The target is an OmpA family protein from Bacteroidota, or possibly one domain of it: MKKIPKKSPASVSEPVAISEPVILKNVFFDTASSELRPESFSELEKLKNFLNENPGLVIRIQGHTDNVGEDLYNKDLSLARAKAVYQFLIDKGISLQRLSFEGFGEIQPIDSNDTEQGRQNNRRTEFVVLSSKPE

The starting design is a 77-residue minibinder: GLRTVRVRFFDPDADEDAGDPSTYEVTFRIPRGAPITDEVARIVALAYMFQLLQDGRSPAAARRVRRRLLRKLRELQ

The site combines a target helix bearing E43, L47 and F50, strand residues including F127 and V129, and loops near both ends of the chain. The binder faces it with its first helix and second strand. All structures here are computed, as is every judgment that a change strengthens, weakens or preserves binding. Each mutant is made from the best design so far, and its replacements are kept only if it outperforms that design.

## Positions 46 and 50

Given L to M at position 46 and F to Y at position 50, the binder is predicted to bind better. Binder L46 packs against target F50, whereas the longer M46 also reaches N54 and L57. Binder Y50 keeps the old ring's place among target V22, L24, L47, F50 and F127, and its hydroxyl adds a hydrogen bond to E43. Either may contribute, and both are kept.

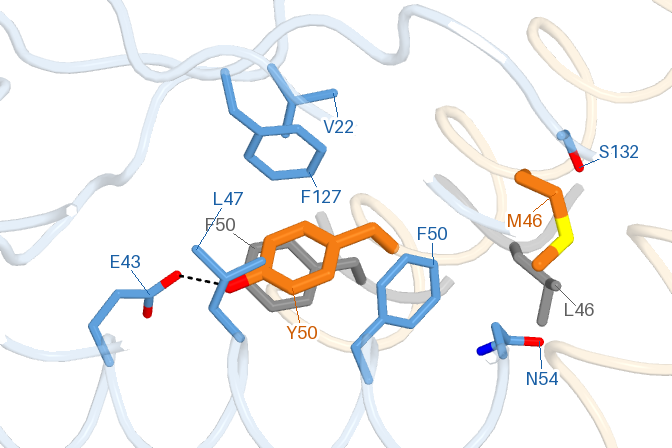
F to Y at 50 and L to M at 46 near target E43, F50 and N54, with old side chains gray, new ones orange and target residues blue. These views use one predicted model apiece and draw its polar contacts as dashes; the text follows the consensus of the predictions, so the two can differ.

## Positions 54 and 55

The mutant with Q to L at position 54 and D to M at position 55 is expected to bind far less avidly. Binder Q54 hydrogen-bonds to the target backbone at I23 and K25, and D55 forms a salt bridge with K25. Nonpolar side chains can do neither, which may explain why no reliable complex emerges.

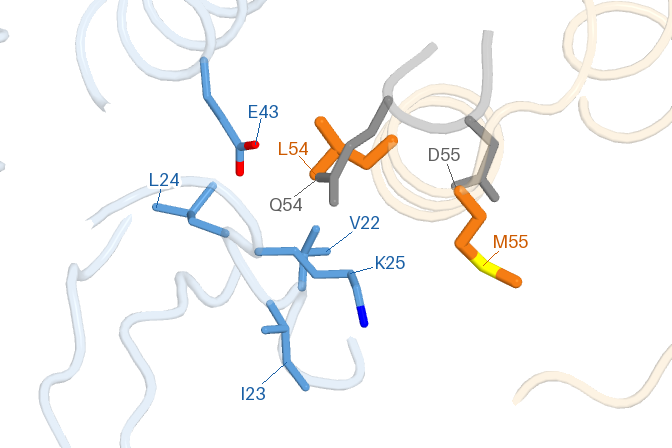
Q to L at 54 and D to M at 55, with target I23, K25 and E43.

## Position 49

For M to L at position 49, the prediction is that binding improves. Both side chains rest on target F50, so the contacts do not explain the gain, although the less flexible leucine may cost less to immobilize. L49 is kept.

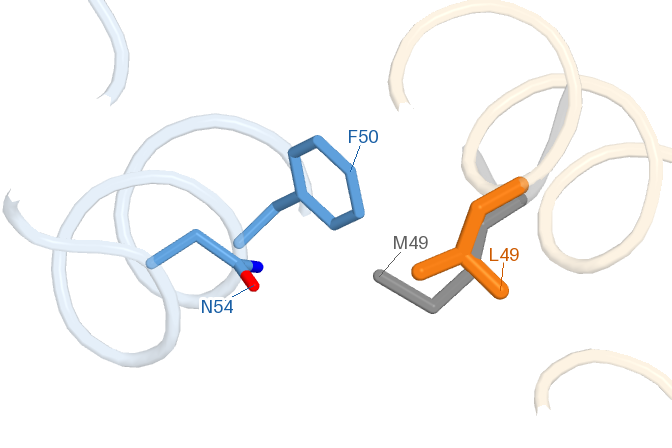
M to L at 49, with target F50 and N54.

## Positions 2 and 47

With L to V at position 2 and A to K at position 47, the binder is predicted to bind worse. Position 2 has no steady contact in either form. Where binder A47 only grazes the target, K47 packs on V22 and pairs with E20, but hydrogen bonds from binder E39 to S131 and from Q54 to the K25 backbone disappear. A new salt bridge need not bring a net gain.

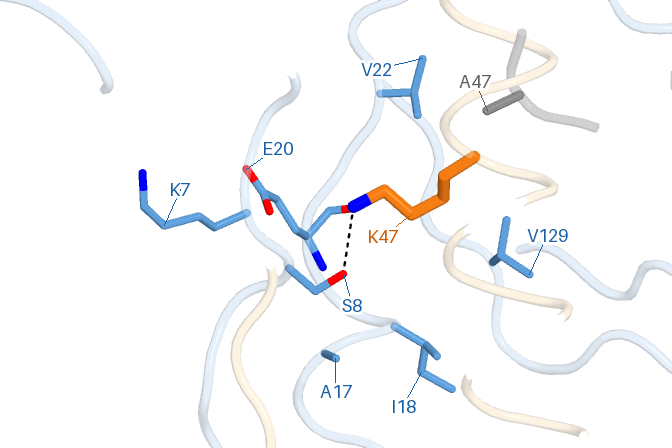
A to K at 47, with target E20, V22 and V129.

## Positions 39 and 53

The mutant with E to A at position 39 and L to W at position 53 is expected to bind less avidly. Alanine gives up E39's hydrogen bond to target S131 and salt bridge with K133. The bulky W53 leaves target F50, where leucine packed, and merely brushes K46. Either loss could be responsible.

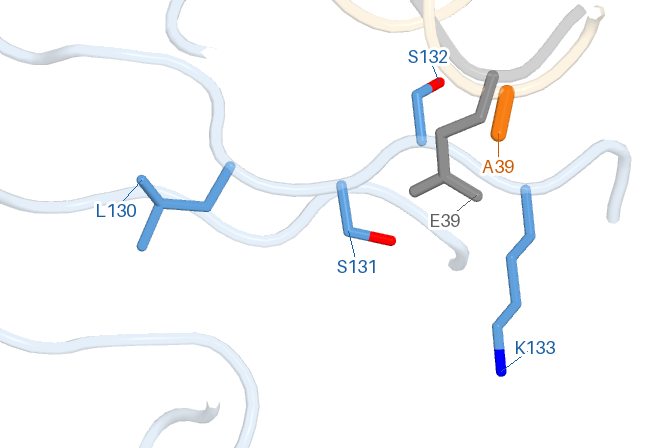
E to A at 39, with target S131 and K133.

## Positions 39 and 50

For E to P at position 39 and Y to K at position 50, predicted binding worsens sharply, with no dependable placement on the target. Proline removes the carboxylate that pairs with target K133 and may distort the helix, while lysine offers a charge to a largely nonpolar pocket.

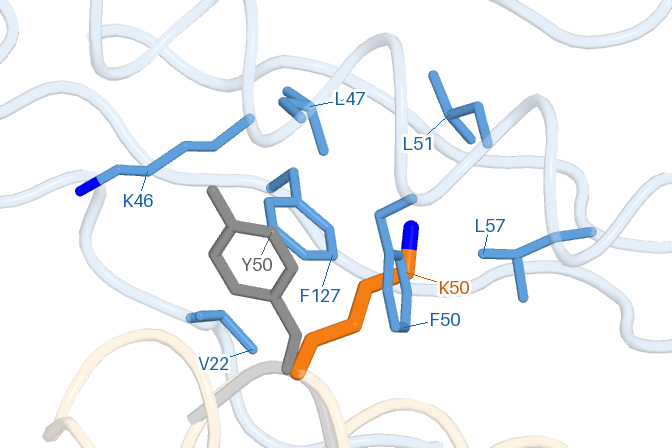
Y to K at 50, overlaid on the earlier pose, with target V22, L47, F50 and F127.

## Positions 39 and 54

Given E to K at position 39 and Q to R at position 54, the binder is predicted to bind far worse. No convincing complex forms. Repulsion is plausible, since the replacements put positive charges where the old residues met target K133 and K25.

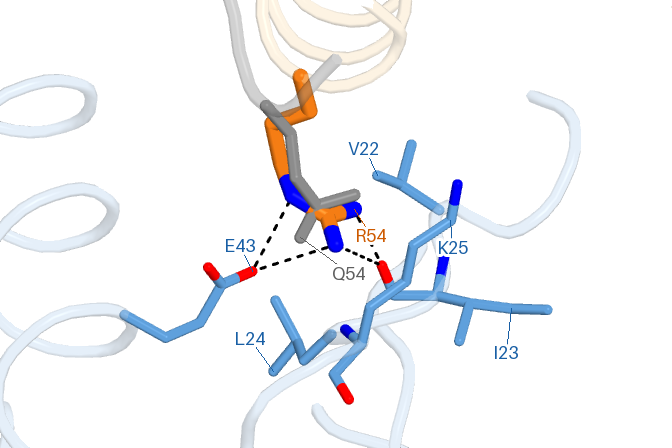
Q to R at 54, with target I23, K25 and E43.

## Positions 29 and 53

The mutant with R to P at position 29 and L to A at position 53 is expected to bind far less avidly. Binder R29 makes a backbone-to-backbone hydrogen bond with target I18; proline packs against A17, I18 and S19 but loses that bond. A53 also falls short of target F50.

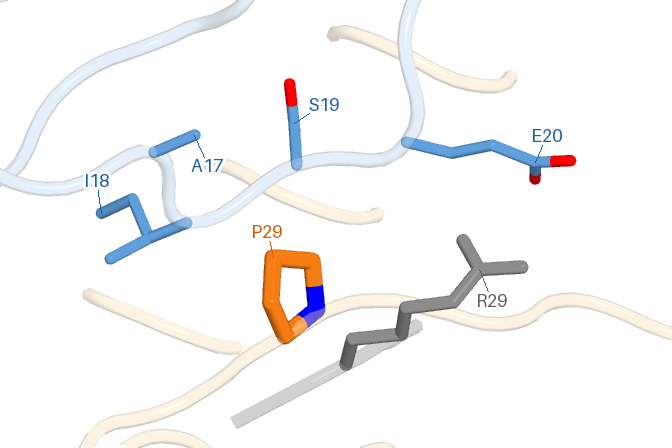
R to P at 29, with target A17, I18 and S19.

## Position 28

For F to I at position 28, binding is predicted to worsen. Both residues only skim the target around E20, so the contacts offer little explanation. The ring may instead support the binder's own fold.

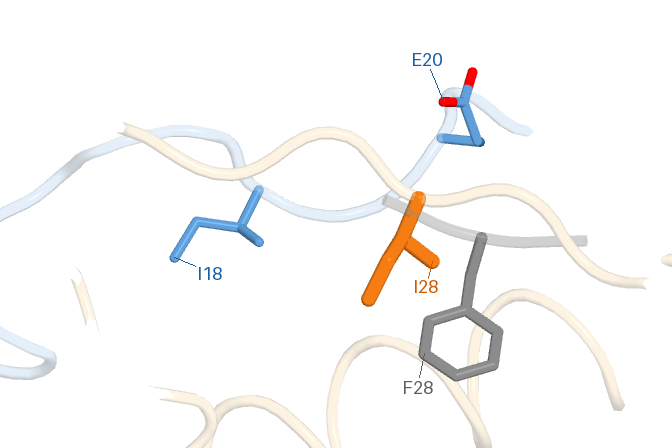
F to I at 28, with target I18 and E20.

## Positions 47 and 50

With A to V at position 47 and Y to R at position 50, the binder is predicted to bind far worse, and its placement becomes uncertain. Arginine probably suits the nonpolar pocket poorly, and valine adds a branched side chain that helices disfavor. Their effects cannot be separated.

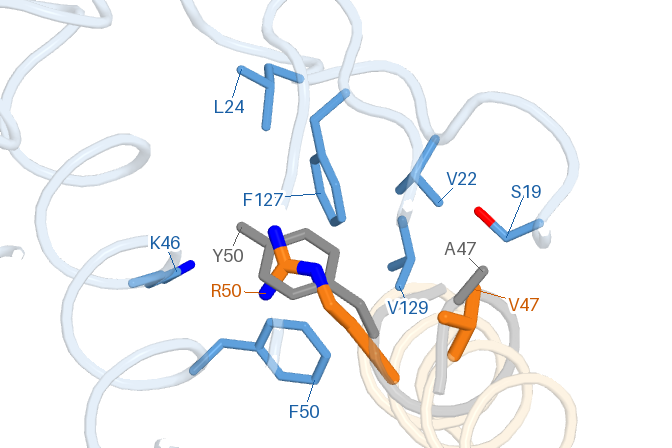
Y to R at 50 and A to V at 47, with target V22, F50 and F127.

## Positions 46 and 50 revisited

The mutant with M to L at position 46 and Y to F at position 50 is expected to bind less avidly. Restoring the starting residues preserves the ring's packing but loses the bond to target E43 and the reach to N54 and L57. This supports the pair's value without apportioning it.

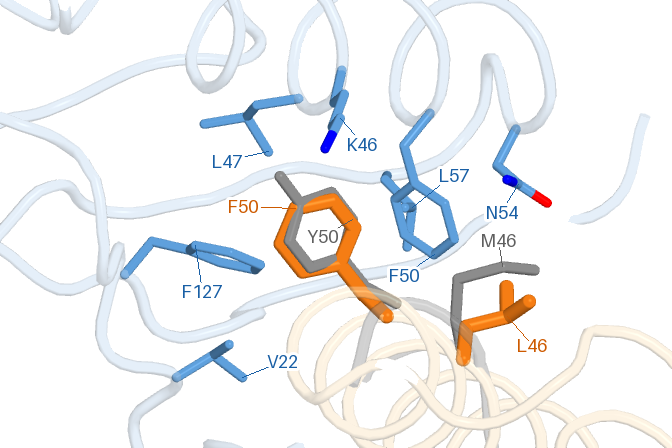
Y to F at 50 and M to L at 46, with target F50, N54, L57 and F127.

## Position 50

For Y to V at position 50, predicted binding falls steeply, and no credible pose remains. Valine is nonpolar but presumably too small to span the pocket from target V22 to F127. Hydrophobicity alone appears insufficient.

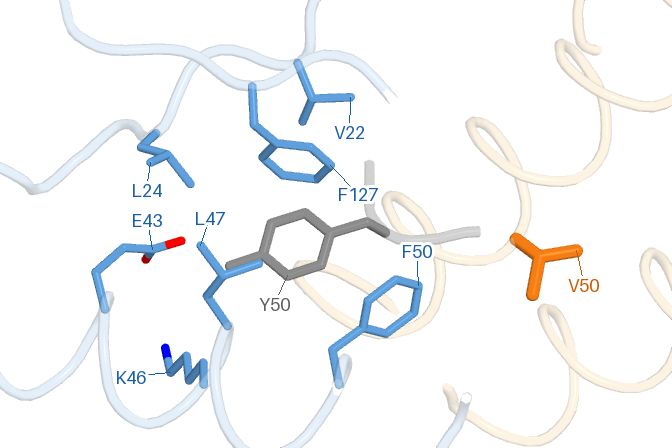
Y to V at 50, overlaid on the earlier pose, with target V22, L24, L47 and F127.

## Positions 30 and 40

Given I to L at position 30 and V to A at position 40, the binder is predicted to bind better. Neither old residue holds a steady contact, but L30 packs on target A17 and A40 lightly touches V16 and A17. Binder L2 and R29 also gain packing on I18, suggesting that this target loop settles closer. Both replacements are kept.

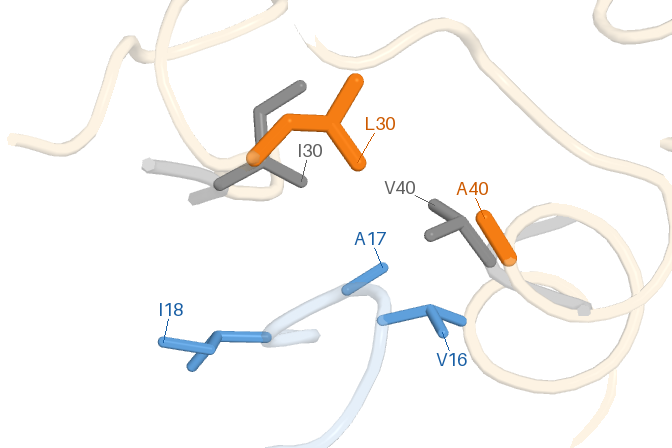
I to L at 30 and V to A at 40, with target V16, A17 and I18.

## Positions 31 and 50

The mutant with P to Q at position 31 and Y to Q at position 50 is expected to bind far less avidly. Q31 gains hydrogen bonds to the target backbone at P15 and V16, a stretch that proline hardly meets. Binder Q50, however, retains only target F50 and F127, and the underfilled pocket probably outweighs that gain.

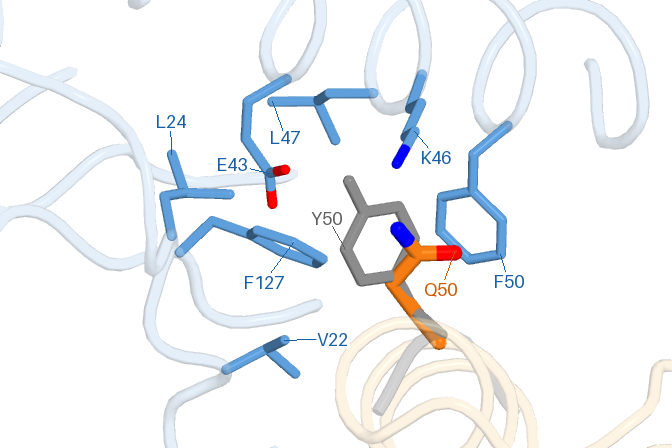
Y to Q at 50, with target V22, E43, F50 and F127.

## Positions 40 and 43

For A to Y at position 40 and I to V at position 43, predicted binding worsens greatly. V43 keeps target V129 and trades S131 for I18 and L57. Y40 packs on target I18, while binder L2 and R29 lose their hold on it, backbone bond included. The large ring may displace the loop.

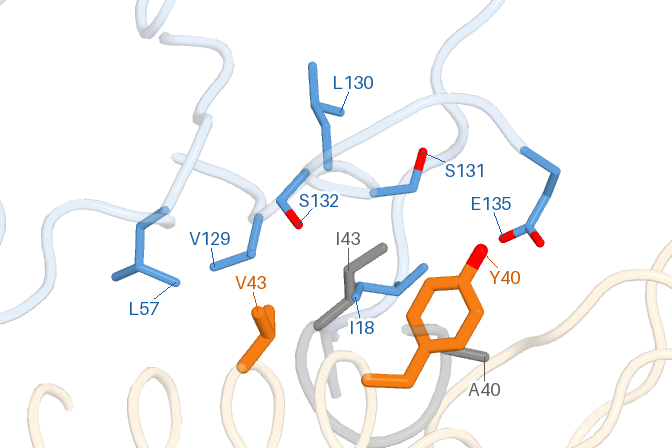
I to V at 43 and A to Y at 40, with target I18, L57 and V129.

## Position 29

With R to P at position 29 alone, the binder is predicted to bind far worse. Proline still packs on target I18 but has no amide hydrogen to donate. The backbone bond vanishes along with binder L30's contact with A17, suggesting that this pairing anchors the loop.

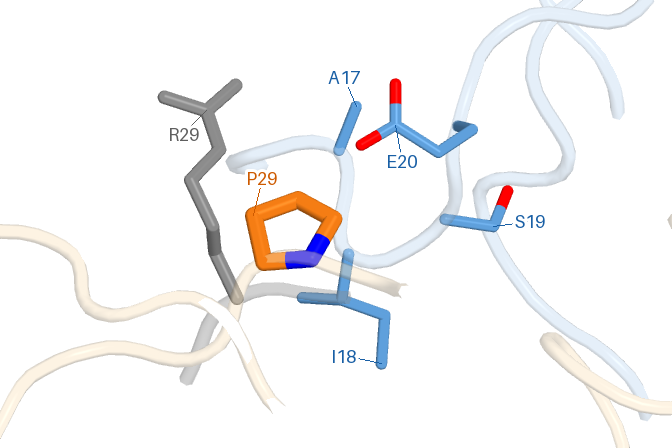
R to P at 29, with target A17, I18 and S19.

## Positions 28 and 42

The mutant with F to I at position 28 and R to L at position 42 is expected to bind far less avidly. Position 28 remains peripheral. L42 keeps R42's packing on target P134 but loses its hydrogen bond to the S132 backbone. Since I28 was already unfavorable alone, L42 cannot take all the blame.

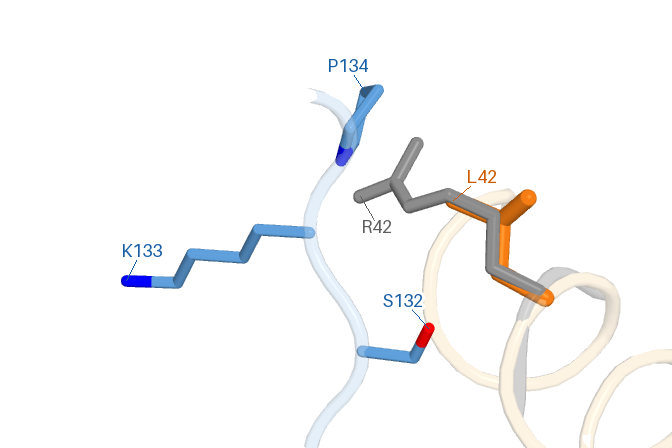
R to L at 42, with target S132, K133 and P134.

## Position 27

For T to Y at position 27, predicted binding holds about level. Threonine's hydrogen bond to target E20 gives way to a glancing contact, so that bond seems dispensable. T27 stays.

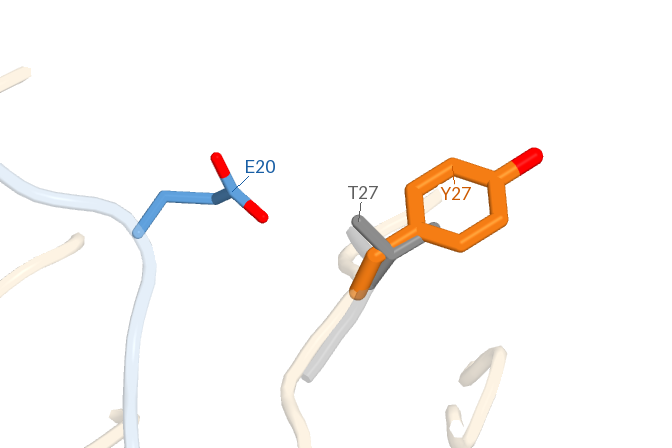
T to Y at 27, with target E20.

## Positions 39 and 50 revisited

Given E to R at position 39 and Y to F at position 50, the binder is predicted to bind far worse. R39 forfeits glutamate's bonds to target S131, S132 and K133. The phenylalanine still occupies the pocket but lacks the bond to E43. The charge reversal is a likely contributor, though it is not tested alone.

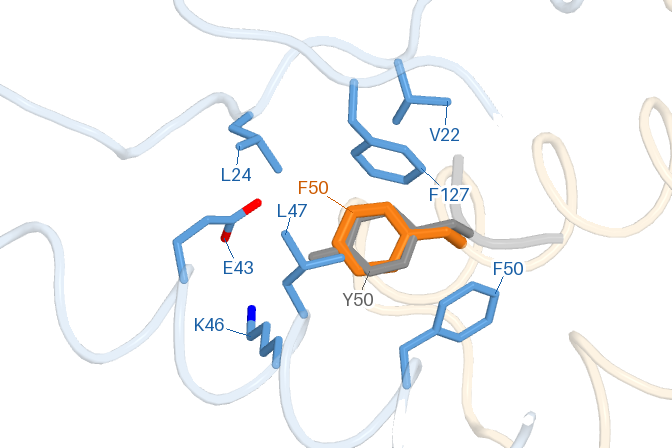
Y to F at 50, with target V22, E43, L47 and F127.

## What the target favors

The best design overall carries L30, A40, M46, L49 and Y50, and is predicted to bind far better than the start: GLRTVRVRFFDPDADEDAGDPSTYEVTFRLPRGAPITDEAARIVAMAYLYQLLQDGRSPAAARRVRRRLLRKLRELQ

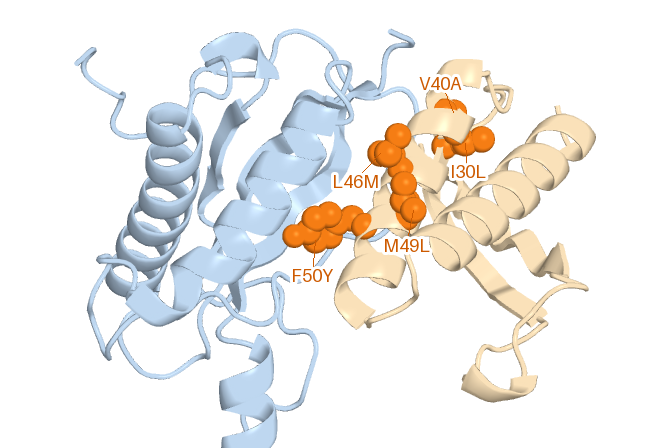
The final complex, with the target pale blue, the binder pale orange and side chains that differ from the start as orange spheres.

The predictions favor an aromatic ring at binder position 50, filling the pocket of target V22, L24, L47, F50 and F127, preferably a tyrosine that also bonds to E43. Around it, binder M46, L49 and L53 cover target F50 with aliphatic side chains, and I43 rests on V129.

The flanks favor complementary polar groups: binder Q54 and D55 at the target's K25 loop, and E39 and R42 along S131 to P134, although these were changed only in paired replacements. The target loop around I18 favors a backbone hydrogen bond from binder position 29, with leucine at 30 and a small residue at 40.

The models disfavor small, charged or nonaromatic polar residues at binder position 50, proline at 29 and isoleucine in place of F28. Less certainly, they also disfavor bulk at 40 and positive charge facing target K25 or K133.